Student: The target is a protein-L-isoaspartate(D-aspartate) O-methyltransferase from a bioreactor metagenome, possibly just one domain of it.

Target sequence: MAELLLGAPLVKTEGLGRVLEIGTGCGYQAAVLGRIAKEVYTIERLRALHEKARDNLRPLRLTNVHLILGDGMQGYPKGAPYAAVISAAGGEKLPEQWCDQLAVGGRLVAPMAGPDGKQVLLVVDKTAVGLKQTILEAVNFVPLKSGVA

Starting minibinder: QNVIDEVADELAEILRQGSSEAIGRLAERLAGRMPERQRQEMRRLSRELAEAMSAEHPDQERIAFLIQQLILIILTQFLLEWLIERRRRAQQ

Predicted complex (target, then binder):
């Protein structure tokens, strides 16, 4: 018992830090992020969805989740820099503002259509010397199901 | 969906308790769900975290950074699963 307590420092952490979500939708993902991030800024361009998310989130009393009605293409500079920028929607080109608003060590995640039409996830990691892009494809997942491998 | 909620709840509890070791153990449990490249990075970060925590004079900023990096990898894996599922349902 005492050996399990030796040398194990108690470290306080702010978890994920500051997060920007592009596309609030109904607010579900913002609520999940609010449990593990210091601050969540989530921006929605459609007023109806923004109001739905506000109503959905109100009883949860997540004081660290900030809902913004606006155009997410510019990011949200007032909350920058971010440890993560997460987009529910992607196009052929990432806005430069999203990467500019990443902290060093931060990550941007956005969906993208691959050359063959399959859905992929674009991941951009900001380092001290630049941006590194990675493509994650669904075929890279390994199911955890069952004892027949 | 339910796996994402369970992991998020577990992670939130670990962060509330302030246990750096528990974050590392969670990351190792989830490694099998990840593509090989992400698995290798996850294992590297977990090893670095264990080393930083065992140092004679632990660097709290280094430890916090490594924890954030582990959380980002975990979150990326679950966001990939979530976004793919959302897009598949929207196309049906």
């Amino acid at each position: 018992m005492a050996e399990l307590l030796l040398g194990a420092p108690l470290v306080k952490t702010e978890g994920l830090g500051r997060v920007l979500e592009i596309g609030t939708g109904c607010g579900y993902q913002a609520a999940v992020l609010g449990r593990i991030a210091k601050e969540v800024y989530t921006i929605e361009r459609l007023r109806a969805l923004h109001e739905k998310a506000r109503d959905n989130l109100r009883p949860l009393r997540l004081t660290n989740v900030h809902l913004i009605l606006g155009d997410g293409m510019q990011g949200y500079p007032k909350g920058a820099p971010y440890a993560a920028v997460i987009s529910a929607a992607g196009g052929e080109k990432l806005p430069e503002q999203w990467c500019d608003q990443l902290a060093v060590g931060g990550r941007l995640v956005a969906p993208m259509a691959g050359p063959d039409g399959k859905q992929v996830l674009l991941v951009v990691d900001k380092t001290a010397v630049g941006l590194k892009q990675t493509i994650l494809e669904a075929v890279n997942f390994v199911p955890l199901k069952s004892g027949v491998a | 969906q339910n796996v994402i909620d369970e992991v998020a709840d577990e992670l939130a509890e670990i962060l509330r308790q302030g246990s750096s070791e528990a974050i590392g153990r969670l990351a190792e449990r989830l490694a099998g769900r990840m593509p090989e490249r992400q698995r290798q990075e996850m294992r590297r970060l977990s090893r670095e975290l264990a080393e930083a925590m065992s140092a004679e004079h632990p660097d709290q900023e280094r430890i916090a950074f490594l924890i954030q990096q582990l959380i980002l990898i975990i979150l990326t894996q679950f966001l990939l699963e979530w976004l793919i599922e959302r897009r598949r349902r929207a196309q049906q």

How does this design sit?

Tutor: Every structure and outcome here is computed, and no affinity is measured. The binder's fourth helix lays Ile71, Leu72, Leu75, Leu79 and Leu80 across a largely hydrophobic target surface that includes Leu16, Leu33, Ile86 and Leu121. Its first helix runs along target Tyr28, Arg35 and Ile36, while its third reaches target Leu136.

Student: Could p.Leu15Arg give the binder a tighter hold on the target?

Tutor: No, the predicted hold is far looser. Binder Leu15, in the first helix, rests against target Gly15 and Ile36. With arginine, no reliable pose emerges, so the contacts offer no explanation. The starting design remains the running best.

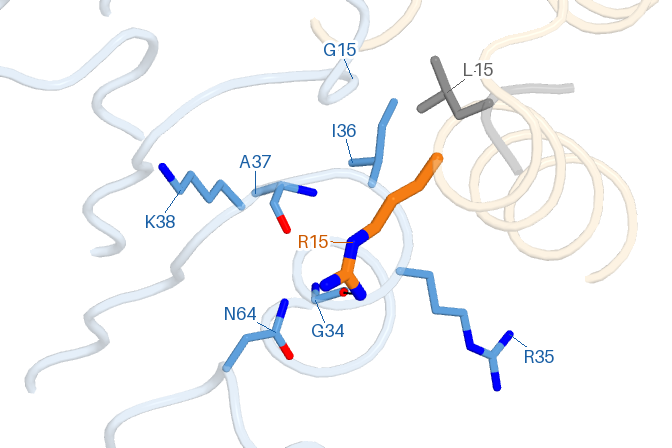
The p.Leu15Arg substitution near target Gly15 and Ile36, with the old side chain gray, the new one orange and target residues blue. Dashes in these pictures mark polar contacts in a single prediction; a bond that most other predictions lack is treated as absent in the text.

Student: If we make p.Leu79His, do we lose affinity?

Tutor: No, we gain a great deal of predicted affinity. Leu79, in the binder's fourth helix, touches target Ile86. Histidine keeps that contact, adds target Val109 and Leu121, and hydrogen-bonds to target Gln29. A ring that both packs and bonds seems to suit this partly polar spot. Binder Arg33 also meets target Phe141. This becomes the running best, and His79 is carried forward.

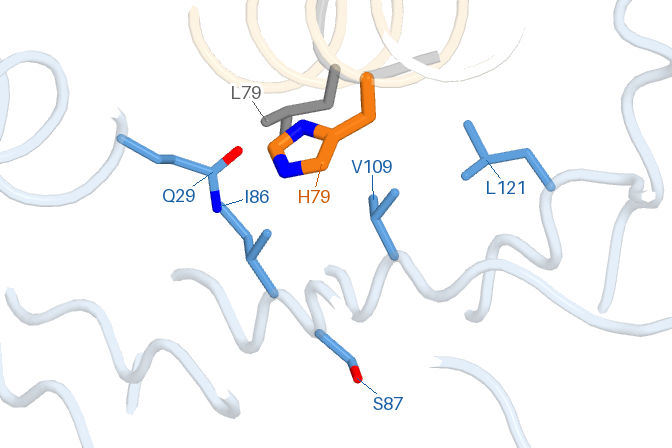
The p.Leu79His substitution among target Gln29, Ile86, Val109 and Leu121.

Student: Is the p.Leu72Asn variant a weaker or stronger partner for the target?

Tutor: Much weaker, by prediction. Binder Leu72, also in the fourth helix, lies against target Leu16 and Arg107. Asparagine keeps Arg107 and bonds to the target's Gly105 backbone, but loses Leu16 as the pose shifts. The hydrogen bond probably cannot repay the lost hydrophobic contact.

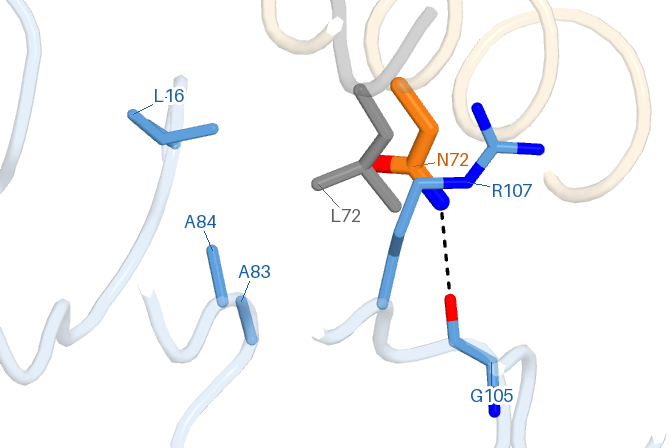
The p.Leu72Asn substitution with target Leu16, Gly105 and Arg107.

Student: What's the binding outcome of p.Gln38Ala?

Tutor: A predicted reduction. Gln38, in the binder's third helix, leans on target Leu136. Alanine makes no lasting contact, presumably for lack of reach, and the binder repositions.

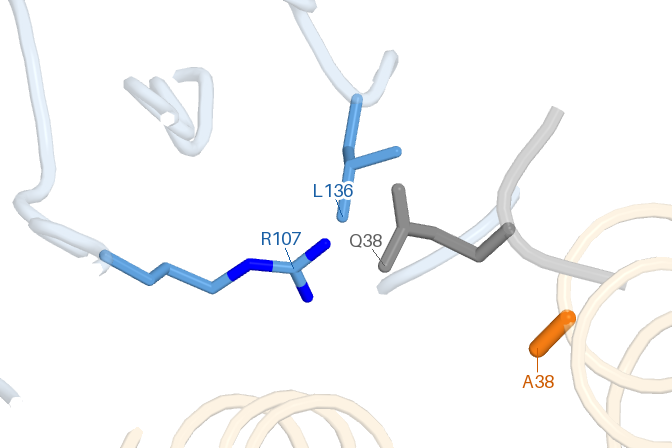
The p.Gln38Ala substitution near target Arg107 and Leu136.

Student: Would you expect p.Leu80Ile to help this binder engage the target?

Tutor: No, modelled engagement seems unaffected. Leu80, in the binder's fourth helix, touches target Leu121 and Ala138, and isoleucine retains only Leu121. The shifted pose adds first-helix contacts with target Tyr28 and Val32, which may compensate. Leu80 stays.

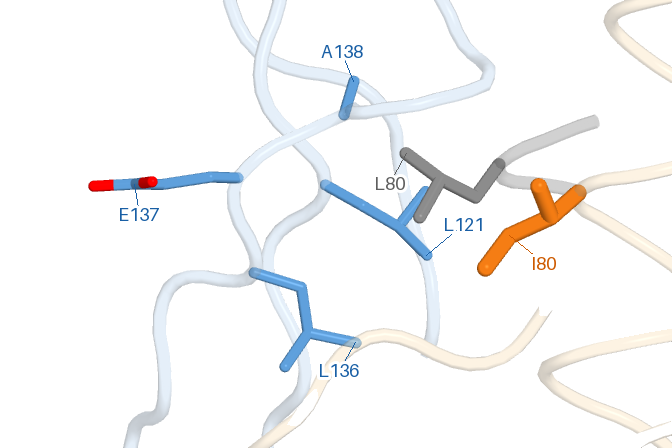
The p.Leu80Ile substitution beside target Leu121 and Ala138.

Student: Could p.Gln38Glu tighten the hold?

Tutor: No, the computed hold is far looser. Glutamate still touches target Leu136, but the pose moves and binder Glu41 loses its salt bridge to target Arg107. A second negative charge near Glu41 may be disruptive, so length alone seems insufficient here.

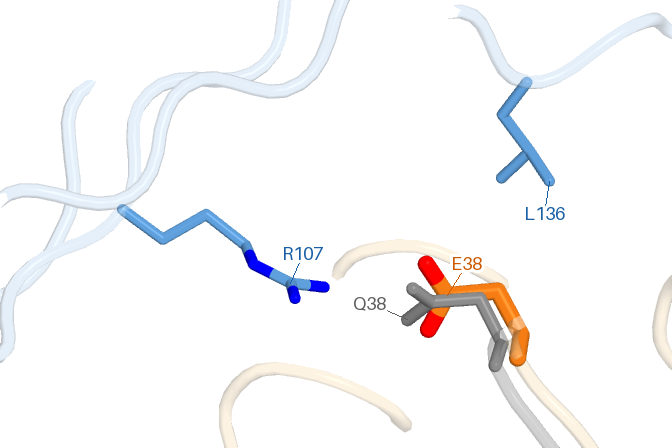
The p.Gln38Glu substitution near target Arg107 and Leu136.

Student: Do we lose affinity with p.Ile67Ala?

Tutor: Yes, predicted affinity falls sharply. Ile67, in the binder's fourth helix, sits against Val11 in a target loop. Alanine has no stable contact and the pose shifts, suggesting that this loop needs a sizeable hydrophobic partner.

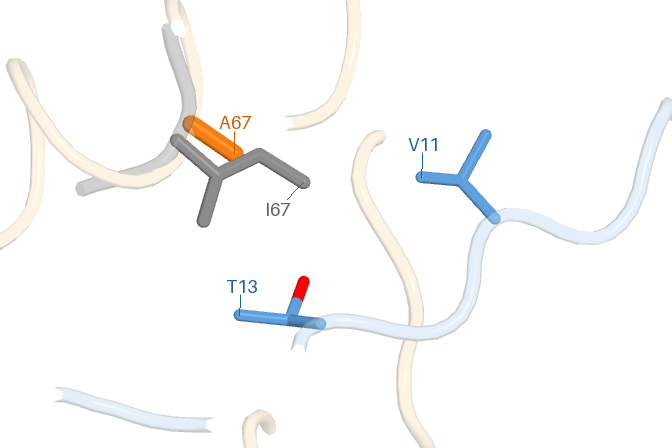
The p.Ile67Ala substitution beside target Val11 and Thr13.

Student: Does p.Leu72Met make a weaker or stronger partner?

Tutor: Weaker, the prediction suggests, though less severely than asparagine. Methionine likewise keeps target Arg107 and loses target Leu16 in a shifted pose. Hydrophobicity may soften the loss, but leucine's branched shape apparently fits better.

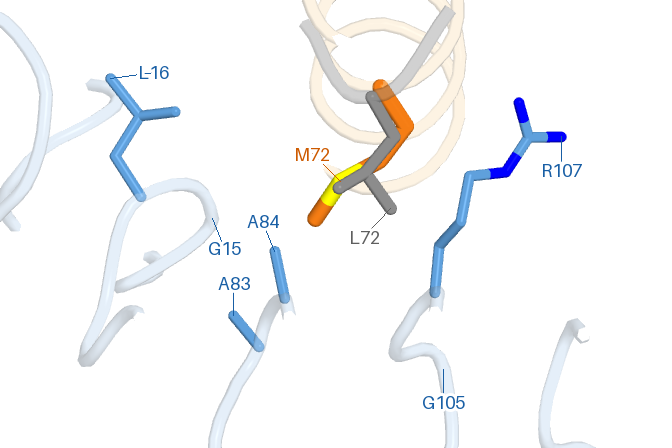
The p.Leu72Met substitution with target Leu16 and Arg107.

Student: What happens to binding with p.Ala8Ser?

Tutor: A large predicted reduction. Ala8, in the binder's first helix, only grazes target Val32 and Arg35, yet serine leaves no dependable pose. A hydroxyl might sit poorly beside valine or weaken the helix, but the contacts don't settle it.

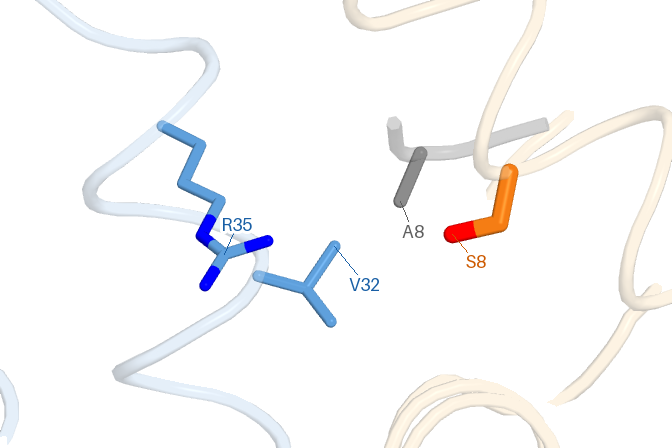
The p.Ala8Ser substitution facing target Val32 and Arg35.

Student: Should p.Leu15Trp help the binder engage?

Tutor: No, predicted engagement is about the same. Tryptophan keeps leucine's contacts with target Gly15 and Ile36 and spreads onto Thr13, Glu14 and Arg35. However, the pose shifts and binder Leu83 leaves target Gln119 and Val120. There seems to be room for bulk without a net benefit, and the running best is unchanged.

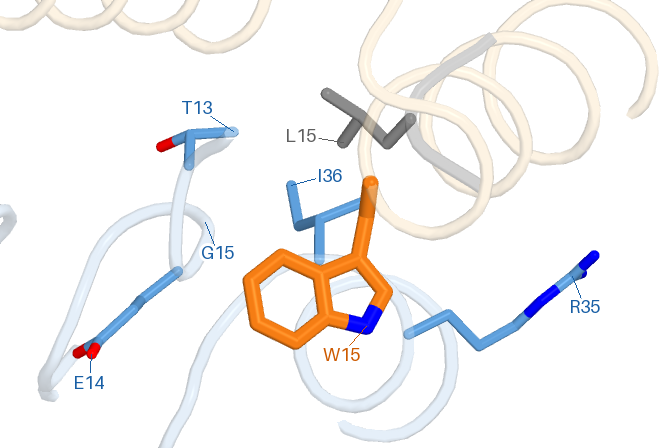
The p.Leu15Trp substitution with target Thr13, Glu14, Gly15, Arg35 and Ile36.

Student: Could p.Thr76Tyr give a tighter hold?

Tutor: No, a much looser one is predicted. Thr76, in the binder's fourth helix, hydrogen-bonds to target Arg107. With tyrosine, the binder finds no convincing placement. The large ring may not fit against the target's strands.

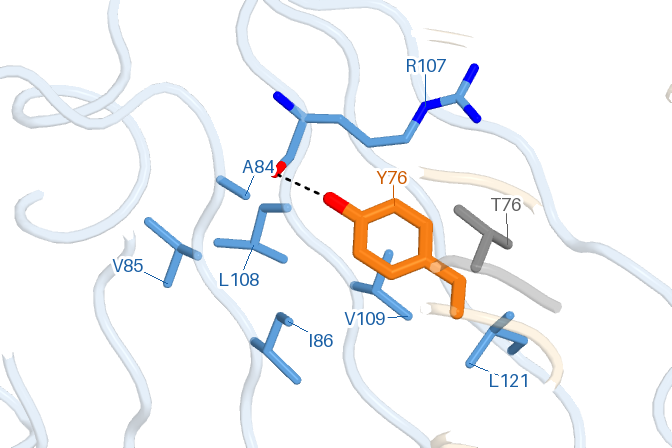
The p.Thr76Tyr substitution near target Ile86, Arg107 and Val109.

Student: If we make p.Glu41Arg, does affinity drop?

Tutor: No, predicted affinity is kept. Glu41, in the binder's third helix, forms a salt bridge with target Arg107 but lies near the like charge of target Asp125. Arginine pairs with Asp125 and lies near Arg107 instead, in a shifted pose. Each has one attraction and one repulsion, which plausibly explains the tie. Glu41 stays.

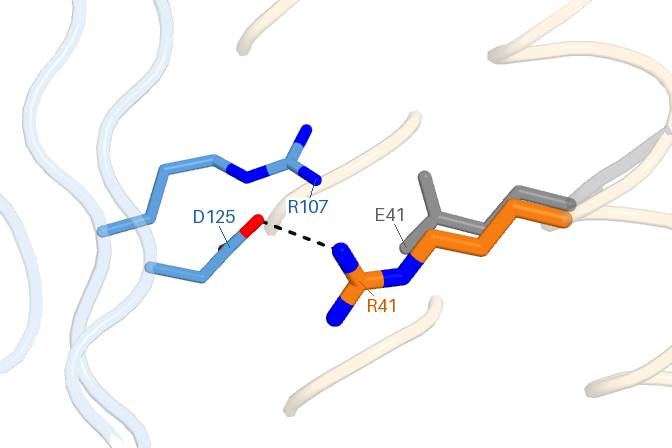
The p.Glu41Arg substitution between target Arg107 and Asp125.

Student: Is the p.Gln38Val variant a weaker or stronger partner?

Tutor: Far weaker, it appears from the prediction. No trustworthy pose replaces the one with glutamine against target Leu136. Valine is short and branches near the backbone, which helices tend to dislike. Together with alanine and glutamate, this suggests a preference for a long, uncharged side chain.

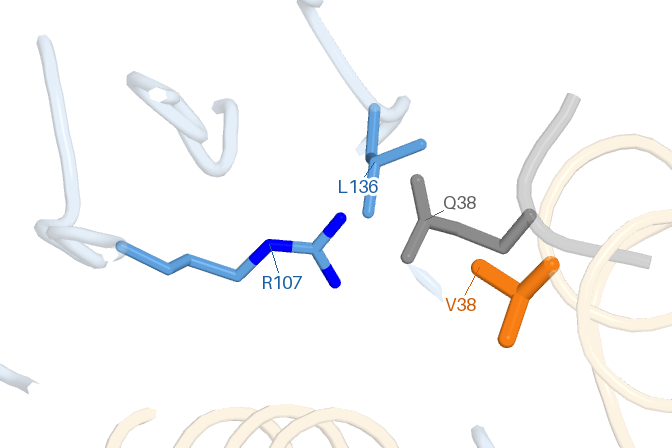
The p.Gln38Val substitution near target Arg107 and Leu136.

Student: What's the binding outcome of p.Asp9Ile?

Tutor: A steep computed reduction. Asp9, in the binder's first helix, forms a salt bridge with target Arg35. Isoleucine cannot pair with that charge, but with no credible pose, it is unclear whether this is the cause.

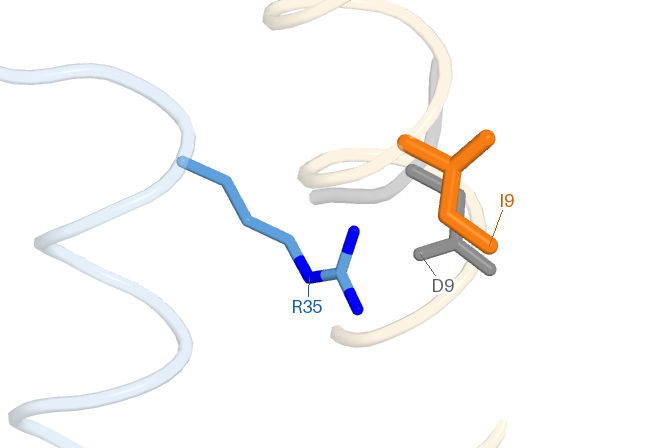
The p.Asp9Ile substitution beside target Arg35.

Student: Would you expect p.Gly18Val to help engagement?

Tutor: No, it is predicted to hinder engagement badly. Gly18, in the loop after the binder's first helix, just brushes target Val11, and valine yields no well-defined pose. The turn may need backbone angles that glycine adopts more easily.

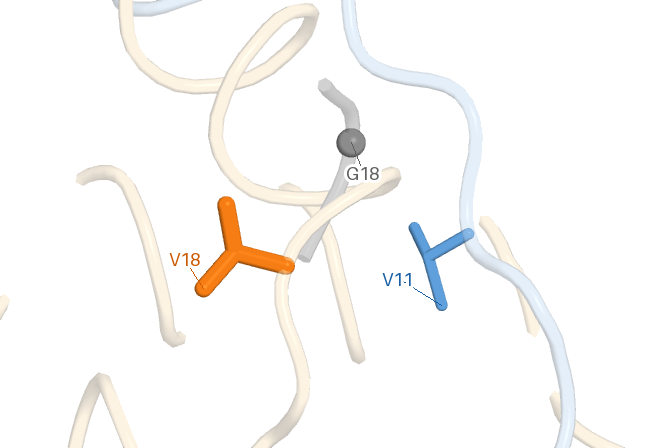
The p.Gly18Val variant laid onto the earlier design's pose, near target Val11.

Student: Could p.Arg33Phe strengthen the hold?

Tutor: No, the modelled hold is much looser. Arg33, in the binder's second helix, lies against target Phe141. Phenylalanine only skims target Phe141 and Val142 as the pose moves. Other variants lose that contact harmlessly, so the contacts don't explain a drop this large.

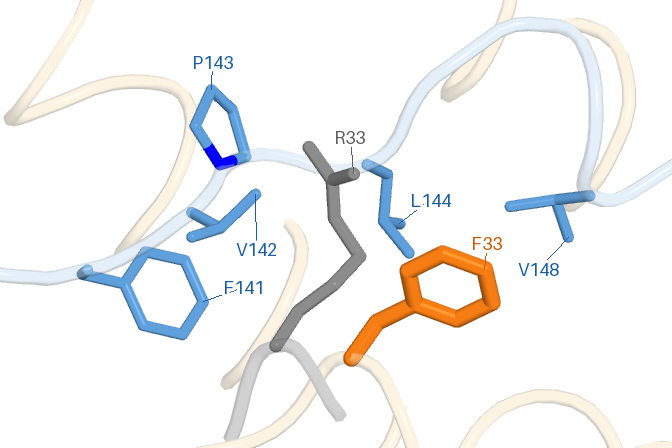
The p.Arg33Phe substitution near target Phe141 and Val142.

Student: If we make p.Leu15Arg on the running best, do we lose affinity?

Tutor: No, we gain predicted affinity. Arginine keeps leucine's contacts with target Gly15 and Ile36, adds Glu14, and hydrogen-bonds to the target backbone at Glu14 and Ala37. Its long stem can pack while its tip bonds. In the shifted pose, binder Ser19 bonds to the target's Val11 backbone, although binder Asp9 loses its salt bridge. This becomes the running best.

The same substitution fares far worse in the first step, and the only sequence difference is His79. Perhaps histidine anchors the binder well enough for arginine to find its partners.

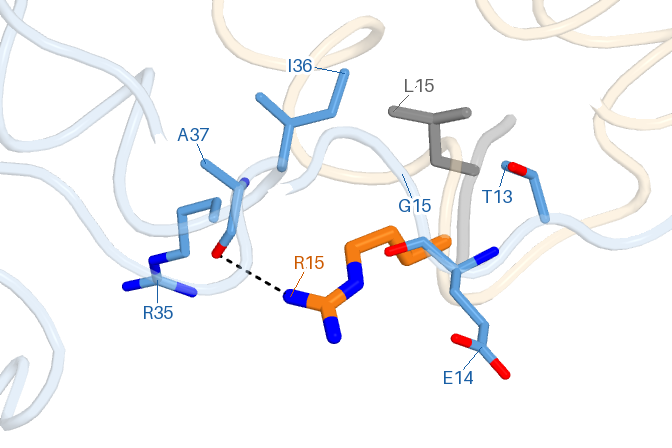
The p.Leu15Arg substitution with target Glu14, Gly15, Ile36 and Ala37.

Student: Which design is best overall?

Tutor: The one carrying p.Leu79His and p.Leu15Arg, which has a confident modelled interface and is predicted to bind far better than the start.

Final sequence: QNVIDEVADELAEIRRQGSSEAIGRLAERLAGRMPERQRQEMRRLSRELAEAMSAEHPDQERIAFLIQQLILIILTQFHLEWLIERRRRAQQ

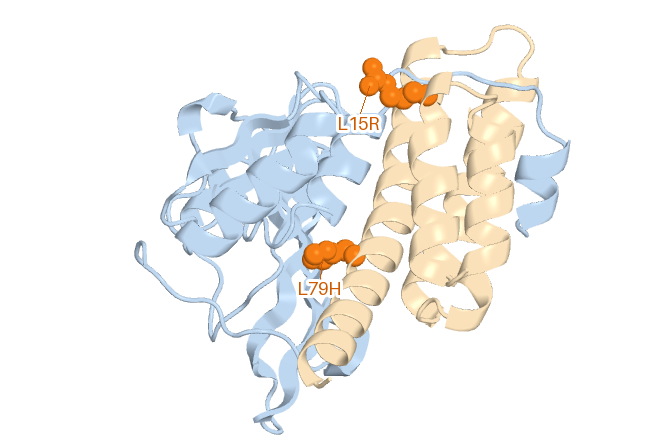
The whole final complex, with the target pale blue, the binder pale orange and the side chains that differ from the start as orange spheres.

Student: What does this target want from a binder?

Tutor: The predictions favor a hydrophobic fourth helix with well-placed polar groups. On the binder, that means Ile67 against target Val11, Leu72 against target Leu16, a compact Thr76 bonding to target Arg107, and His79 bonding to target Gln29 while touching Ile86 and Val109. With His79 present, they favor Arg15 reaching the target backbone at Glu14 and Ala37.

Around these, they favor keeping the binder's small Ala8, acidic Asp9, flexible Gly18, long Arg33 and uncharged Gln38. Binder position 80 accepts leucine or isoleucine, and position 41 accepts either charge. They argue against shrinking Ile67, making position 72 polar, putting a bulky ring at 76, or placing a short or acidic side chain at 38. Extra contacts alone do not ensure a predicted gain, and a substitution's value can depend on the rest of the binder.